# Substitutions in a minibinder against an oxidoreductase

The starting design is a 65-residue minibinder that lays two helices against its target, an oxidoreductase.

Target sequence: MSRPSLYEFAGGDAAFLALAQAHHARCLADPELNHPFSHEDQHPQHVERLASYWAEVLGGPAMFSTTCGDESHVLTLHCGNGEMGDLPERFYDCFVAALDDASLPDDPAFRAAMQAYMRWAVDNVMAYSAIGTVVPDGLPTPRWDWDGLKT

Starting design: QKINMSPAAIARMMMFQQLFYAAARRNVDDDDDDGEERREELDREYEELMRELDEAFDEAMRRRQ

The predicted pose of the binder on its target:
């Protein structure tokens, strides 16, 4: 018997849906972040898709990571003339608050692992922004466990 | 477009695009005579990109079998 994944420990699909819903609500309430989250033509399953992505990253079923080709084709770095400022930190803070809003476990090791994942994810966004126009082909779905990013 | 991305890669791109769009829109200079036009252009670009990603997601889900 292996140690439960972060996904299993969190409470599985239902926990991740609640988390994504809470995060979405927090982002909507932040006047600096809210435009993309309040967009009228957002796909009706957007939040569910994000929940499933986070679930997979954190040890859930491999619903998304199957036989597909180039995974970086559409990734575009939009550094323009402006910087992202505090928006990645605000997104991160919304995620941390959503852990409480969605009543995910308050175990210190679990919370540290979840927060480390999101910290890495927003830093990853910043790294692509700094690299400019070049995006690596074939980026794998990141995998994250109790001890951090798996290779 | 012929995009062969996994659904996971597409979901990750959508998450990043939300941040990029929020930043780009916030960075438009309010004192610029063309500021409102620039925001409208960003809105259209974001809408088109998200629609393309939604379509690519649907196609990738059909292929996962």
């Amino acid at each position: 018997m292996s140690r439960p994944s972060l996904y299993e420990f969190a409470g599985g699909d239902a926990a991740f849906l609640a988390l994504a819903q809470a995060h979405h609500a927090r982002c909507l309430a932040d006047p600096e972040l809210n435009h993309p989250f309040s967009h009228e033509d957002q796909h009706p399953q957007h939040v569910e898709r994000l929940a499933s992505y986070w679930a997979e990253v954190l040890g859930g079923p491999a619903m998304f990571s199957t036989t597909c080709g180039d995974e970086s084709h559409v990734l575009t770095l939009h550094c323009g003339n402006g910087e992202m400022g505090d928006l990645p930190e605000r997104f991160y803070d919304c995620f941390v608050a959503a852990l409480d809003d969605a009543s995910l476990p308050d175990d210190p090791a679990f919370r540290a692992a979840m927060q480390a994942y999101m910290r890495w994810a927003v830093d990853n966004v910043m790294a692509y922004s700094a690299i400019g126009t070049v995006v690596p082909d074939g980026l794998p779905t990141p995998r994250w466990d109790w001890d951090g990013l798996k290779t | 477009q012929k995009i062969n991305m996994s659904p996971a890669a597409i979901a990750r791109m959508m998450m990043f695009q939300q941040l990029f769009y929020a930043a780009a829109r916030r960075n438009v200079d309010d004192d610029d005579d063309d500021g409102e036009e620039r925001r409208e252009e960003l809105d259209r670009e974001y809408e088109e990109l998200m629609r393309e990603l939604d379509e690519a997601f649907d196609e990738a889900m059909r292929r996962r079998q």

The binder's first helix sets M15, L19 and F20 against a largely nonpolar target surface including W54, M84, F91 and V125. Its second helix runs past target H39, R49 and F64. All structures and binding outcomes here are computed, not measured. Each mutant derives from the incumbent, the best design so far, and its substitutions carry forward only if it takes over.

## L49M

How does binding shift, if at all, with L49M?

Prediction: It hardly shifts. This second-helix leucine grazes target V74 and H78. Methionine settles against H78, but binder L19 loses target L87, perhaps an even trade.

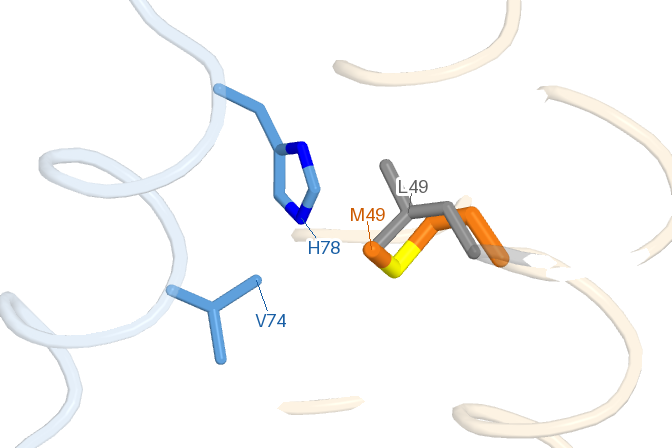
L49M beside target V74 and H78, with the old side chain gray, the new orange and target residues blue. Here and below, any dashes link polar atoms that lie close in one sampled model; some don't hold up in repeat predictions, and the text doesn't count them.

## F57D

How would you characterise the outcome of F57D?

Prediction: Impaired binding. On the second helix, phenylalanine lies against target R49 and F64. Aspartate keeps only R49, adding a salt bridge that apparently cannot replace the ring's broad surface.

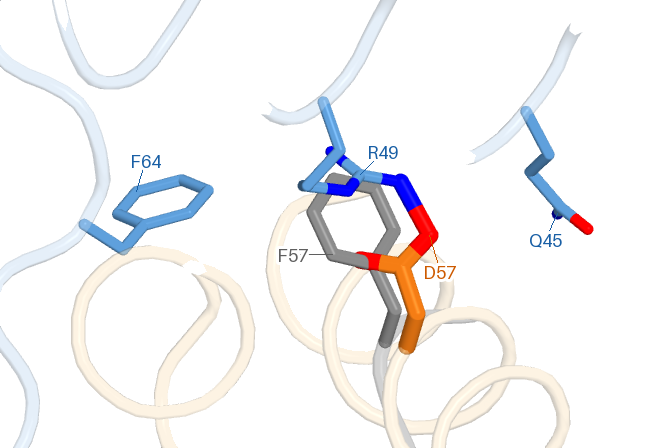
F57D with target Q45, R49 and F64.

## D43Y

Does D43Y reduce affinity for the target?

Prediction: Yes, it reduces it. The second-helix aspartate skims target H39, whereas tyrosine meets F37 and hydrogen-bonds to Q42. The binder shifts and its Q18 loses target P36 and F37, suggesting that the added bulk disturbs existing packing.

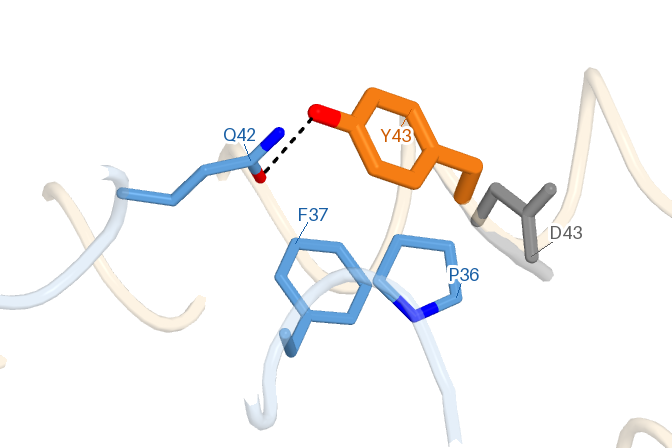
D43Y with target P36, F37 and Q42.

## M5L, F16M, Q17F and R26D

With these four substitutions, would binding remain the same?

Prediction: No, it would decrease. Binder position 5 remains peripheral, while M16 adds target L75 and Y128, and F17 leans on target H78. Binder D26 forfeits arginine's salt bridges to target E32 and D86 and puts negative charge near E32. That reversal is a plausible cause, though not isolated here.

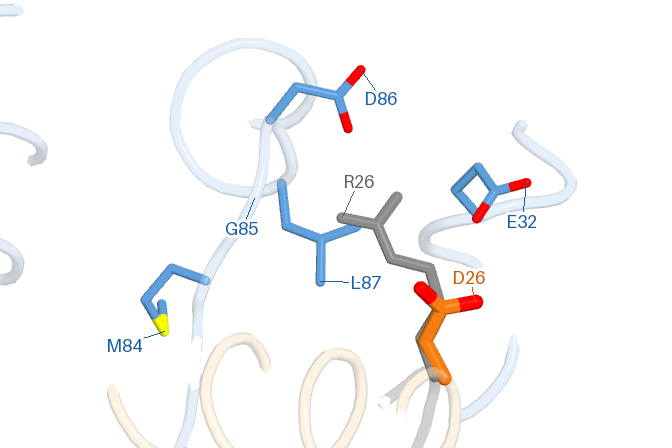
R26D with target E32, M84, D86 and L87.

## Q1D

Can you tell how binding shifts, if at all, with Q1D?

Prediction: It stays about level. The binder's terminal glutamine has no steady partner, and aspartate only brushes target H73, probably too lightly to matter.

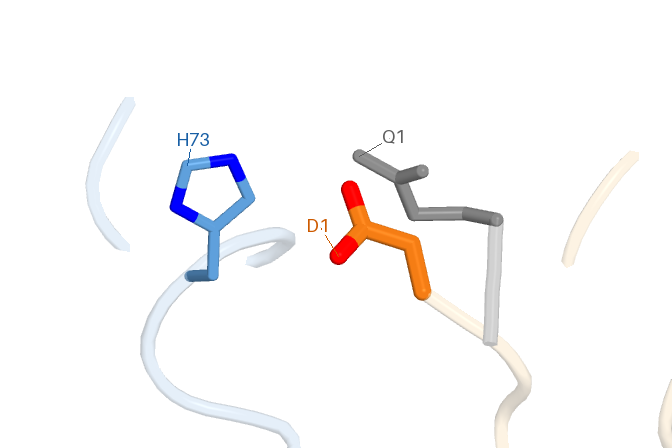
Q1D with target H73.

## M13E

What is the binding outcome of M13E?

Prediction: Essentially unchanged binding. The first-helix methionine rests on target L75, which glutamate scarcely reaches. That nonpolar contact seems dispensable, or is offset by a new hydrogen bond from binder D54 to target H46.

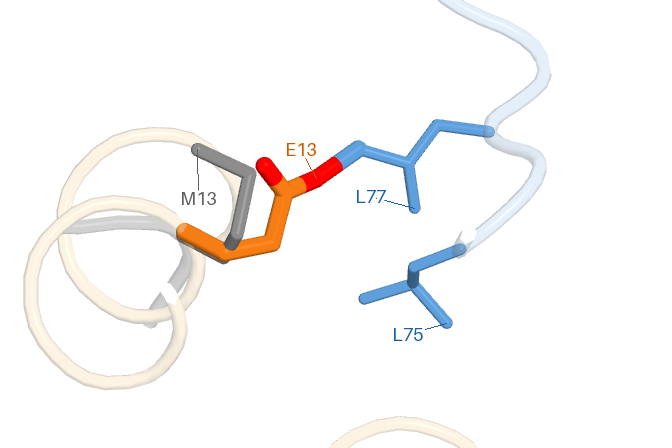
M13E with target L75 and L77.

## F57Y

Does F57Y lower the binder's affinity?

Prediction: No, it raises it, and this mutant becomes the incumbent. Tyrosine gives up target F64 but, unlike aspartate, keeps a ring against R49. Hydrogen bonds also appear from binder S6 to target D70 and from binder R12 to target Y53, so the benefit may be indirect.

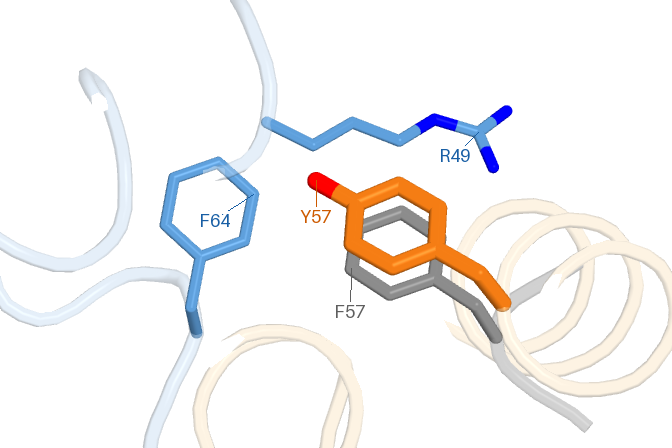
F57Y with target R49 and F64.

## Q18E

If Q18E were the only difference from the incumbent, would binding remain the same?

Prediction: Yes, roughly. Both first-helix side chains touch target P36 and F37 and hydrogen-bond to H46. Their shared shape and ability to accept a hydrogen bond seem to matter more than charge.

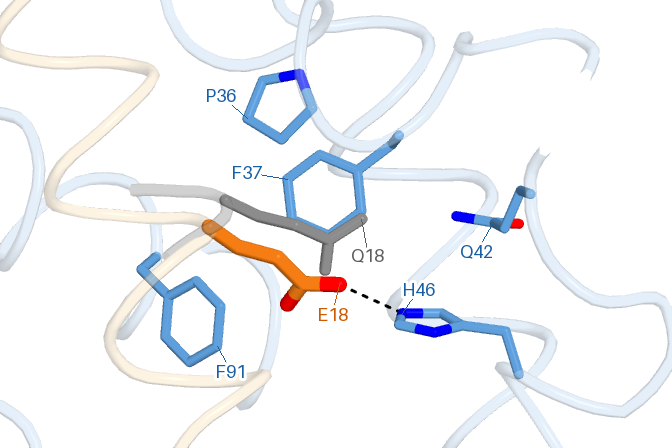
Q18E with target P36, F37 and H46.

## Q18W, F20H, A23M and M50L

How does binding respond, if at all, to this combination?

Prediction: It shifts sharply downward. In the incumbent, Q18 hydrogen-bonds to target H46, M50 grazes that histidine, and F20 and A23 meet target M84. The mutant cannot be placed reliably, leaving its contacts unknown. Crowding at binder positions 18 and 23 or polarity at 20 could contribute.

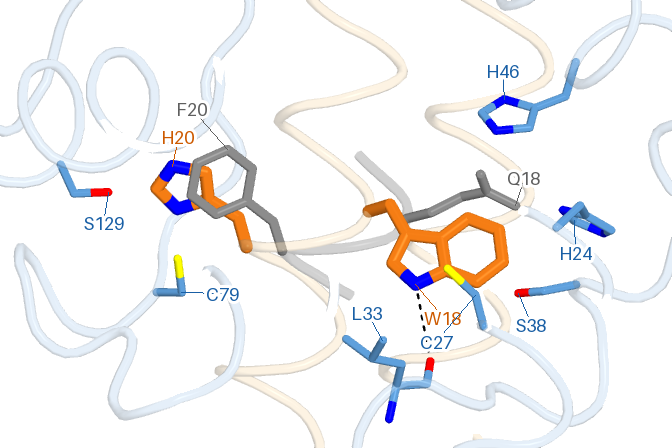
F20H and Q18W with target residues including L33, H46 and S129.

## F20L

How would you describe binding after F20L?

Prediction: Improved binding, giving a new incumbent. Leucine retains target M84, V125 and S129, trading H78, N81 and M126 for L77. The binder repositions, its R12 hydrogen-bonding to the target's P140 backbone and its F16 reaching target Y128. The gain may come from this reseating around a smaller, still nonpolar side chain.

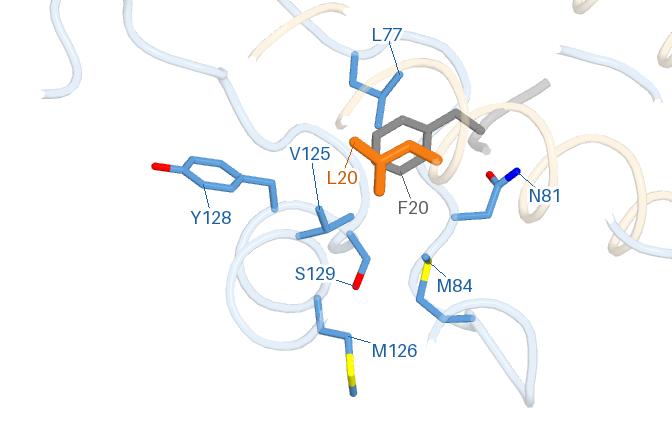
F20L with target L77, M84, V125 and S129.

## M14Y

Does M14Y weaken binding?

Prediction: No, it leaves it about as is. Tyrosine keeps this first-helix methionine's contact with target H46 and adds a hydrogen bond to R49. Binder Q18 loses its bond to target H46, possibly cancelling the gain.

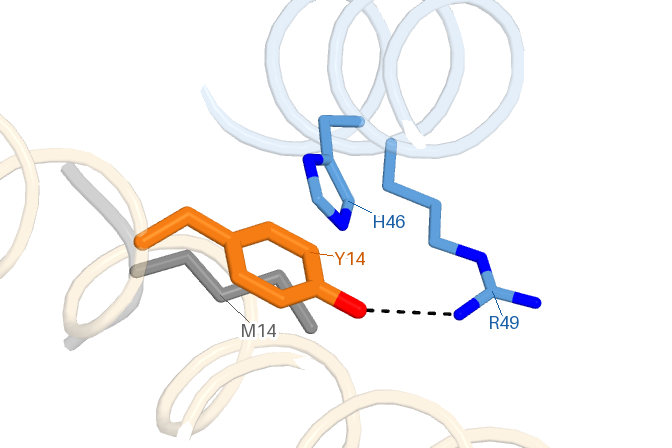
M14Y with target H46 and R49.

## R12K

With R12K alone, would binding stay the same?

Prediction: No, it would decrease. This first-helix arginine touches target Y53 and P142 and hydrogen-bonds to the P140 backbone; lysine keeps only Y53. Since charge is conserved, arginine's reach and flat, hydrogen-donating tip probably matter.

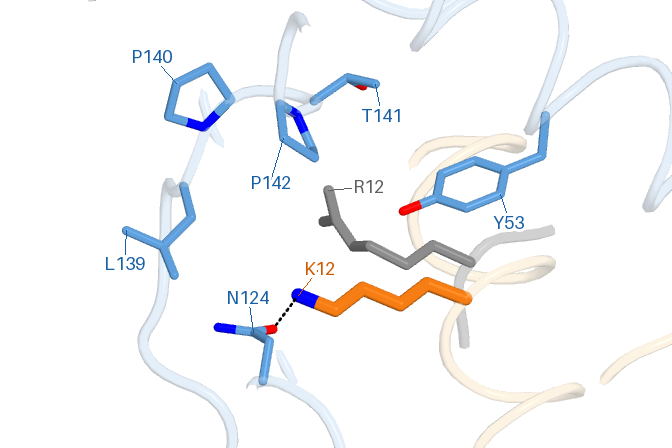
R12K with target Y53, P140 and P142.

## Q1L

Which way, if any, does Q1L move binding?

Prediction: It moves far downward. Glutamine has no lasting contact, and leucine merely skims target H73 and V74. Elsewhere, binder L19 and L20 lose target L87 and L77 respectively, while other contacts form. These changes do not readily explain so large a drop.

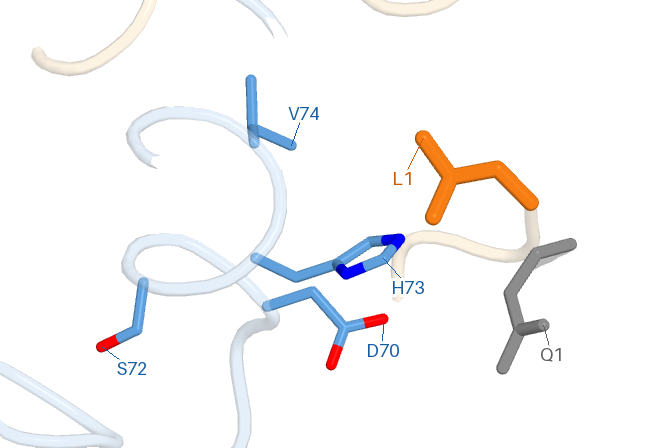
Q1L with target H73 and V74.

## R26V

How would you characterise the effect of R26V?

Prediction: Impaired binding. Late in the first helix, arginine forms salt bridges with target E32 and D86 and hydrogen-bonds to the M84 backbone. Short, neutral valine only grazes target E32 and L87. Like the mutant containing R26D, this suggests that the acidic patch favors a long, positive side chain.

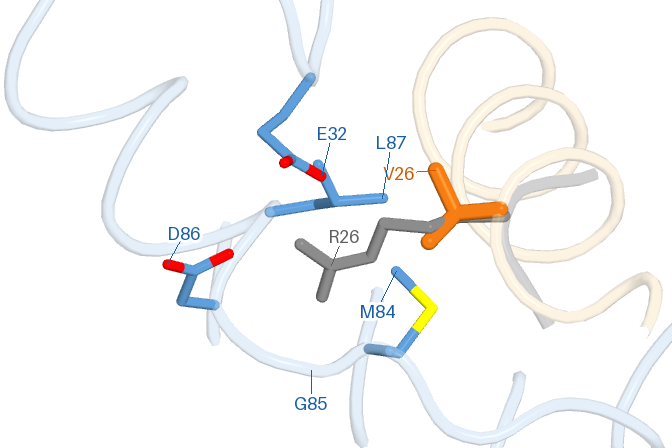
R26V with target E32, M84, D86 and L87.

## A22L

Does A22L reduce affinity?

Prediction: Yes, greatly. The first-helix alanine sits against target P36, and leucine also reaches L33. However, binder R12 and Q18 lose their hydrogen bonds to target P140 and H46. The larger side chain may pry the helix from its seat.

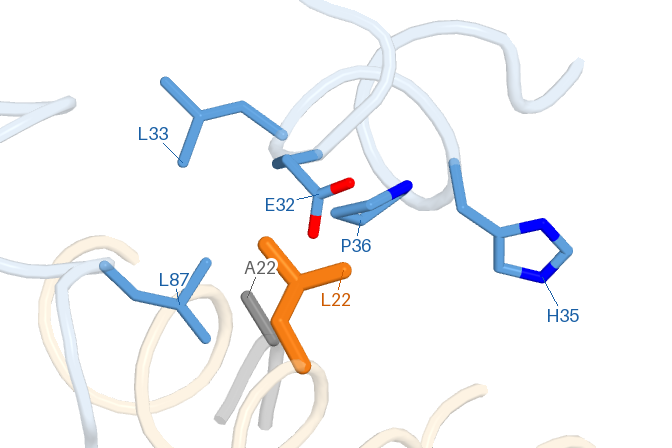
A22L with target L33, P36 and L87.

## Q17S, Q18E, E40R and R64L

If only these substitutions were made, would binding remain the same?

Prediction: No, it would increase, and all four enter the incumbent. Binder position 17 swaps a faint contact with target L77 for one with V74, position 18 keeps its partners, and position 40 still has none. Binder L64 adds target M63 to the existing F64 contact. That nonpolar packing may help, but only Q18E has been tried alone, with little effect on an earlier incumbent.

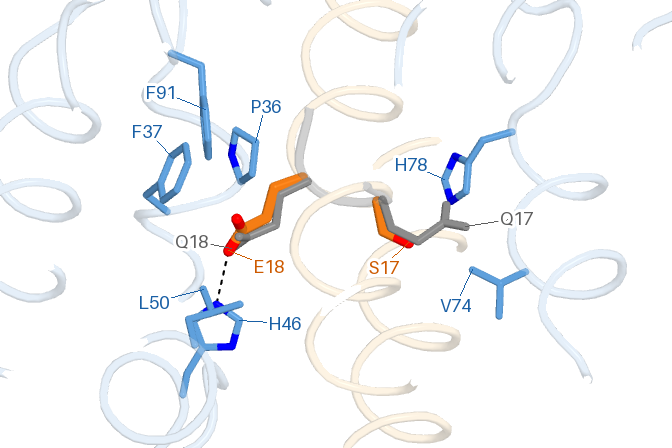
Q18E and Q17S with target P36, F37, H46 and V74.

## N4Y, M13L, L53F and L64R

How does binding shift, if at all, with this set?

Prediction: It shifts steeply downward. Binder position 4 moves from target C68 to T67, position 13 keeps target E71 and V74, and position 53 engages V74 more fully. Binder R64 gives up target M63, while binder R12, M15 and E18 lose target N124, W54 and P36 respectively. A disturbed first helix may be responsible, but no single substitution can be blamed.

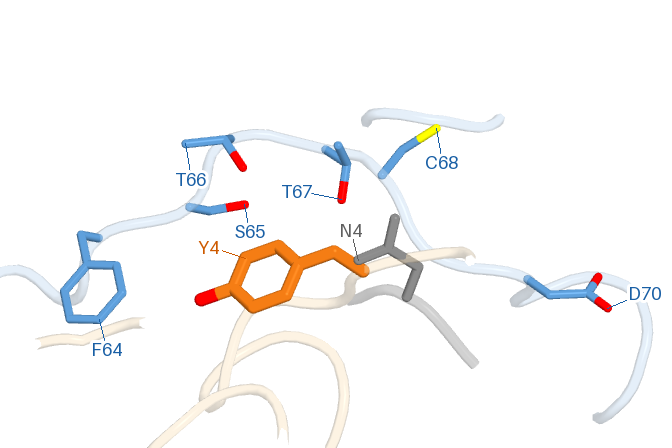
N4Y with target T67, C68 and D70.

## L20F

What is the binding outcome of L20F?

Prediction: Essentially unchanged binding, so leucine stays. Both residues contact target H78, M84, V125 and S129, and phenylalanine adds L75. Leucine's earlier predicted advantage therefore seems to depend on the surrounding sequence and pose.

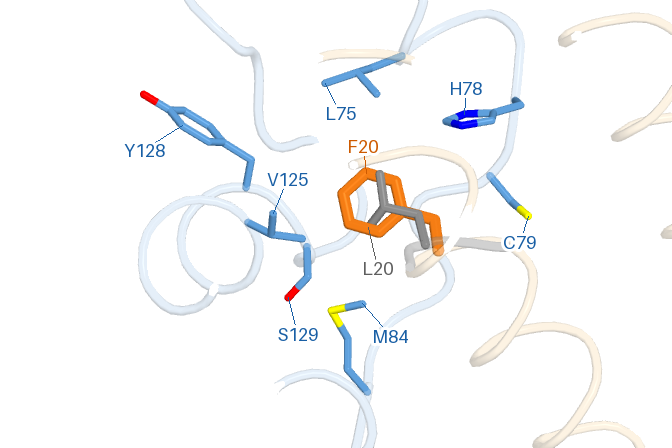
L20F with target L75, H78, M84, V125 and S129.

## What this target wants

The best design carries Q17S, Q18E, F20L, E40R, F57Y and R64L. It is predicted to bind far better than the starting design, through a confidently modelled interface.

Final design: QKINMSPAAIARMMMFSELLYAAARRNVDDDDDDGEERRRELDREYEELMRELDEAYDEAMRRLQ

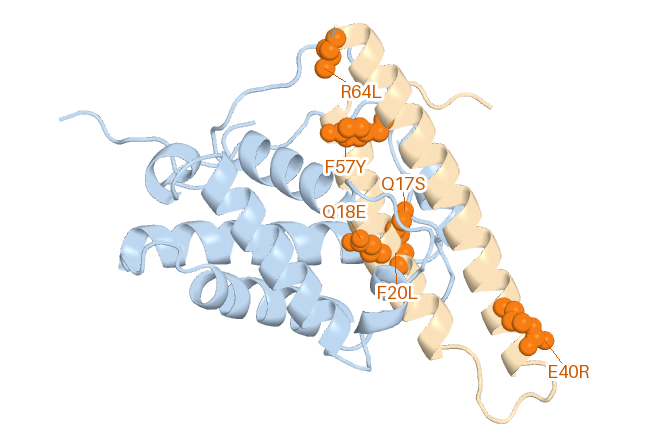
The final complex, with the target pale blue, the binder pale orange and substituted side chains as orange spheres.

The predictions favor a first helix with a nonpolar face: binder M15, F16 and L19 against target W54, L75, F91 and V125, with leucine or phenylalanine at position 20. Around that face, they favor arginine at binder position 12 for the target's P140 backbone, glutamine or glutamate at 18 for target H46, small alanine at 22 against target P36, and arginine at 26 for target E32 and D86.

On the second helix, they favor tyrosine at 57 against target R49, which also pairs with binder D54 and D58. Leucine at 64 may suit target M63 and F64, though that evidence comes only from combined substitutions.

The predictions disfavor extra bulk at binder positions 22 and 43, replacing R12 or R26, aspartate at 57 and, for unclear reasons, leucine at 1. A new local contact seems worth little when it costs the first helix its established ones.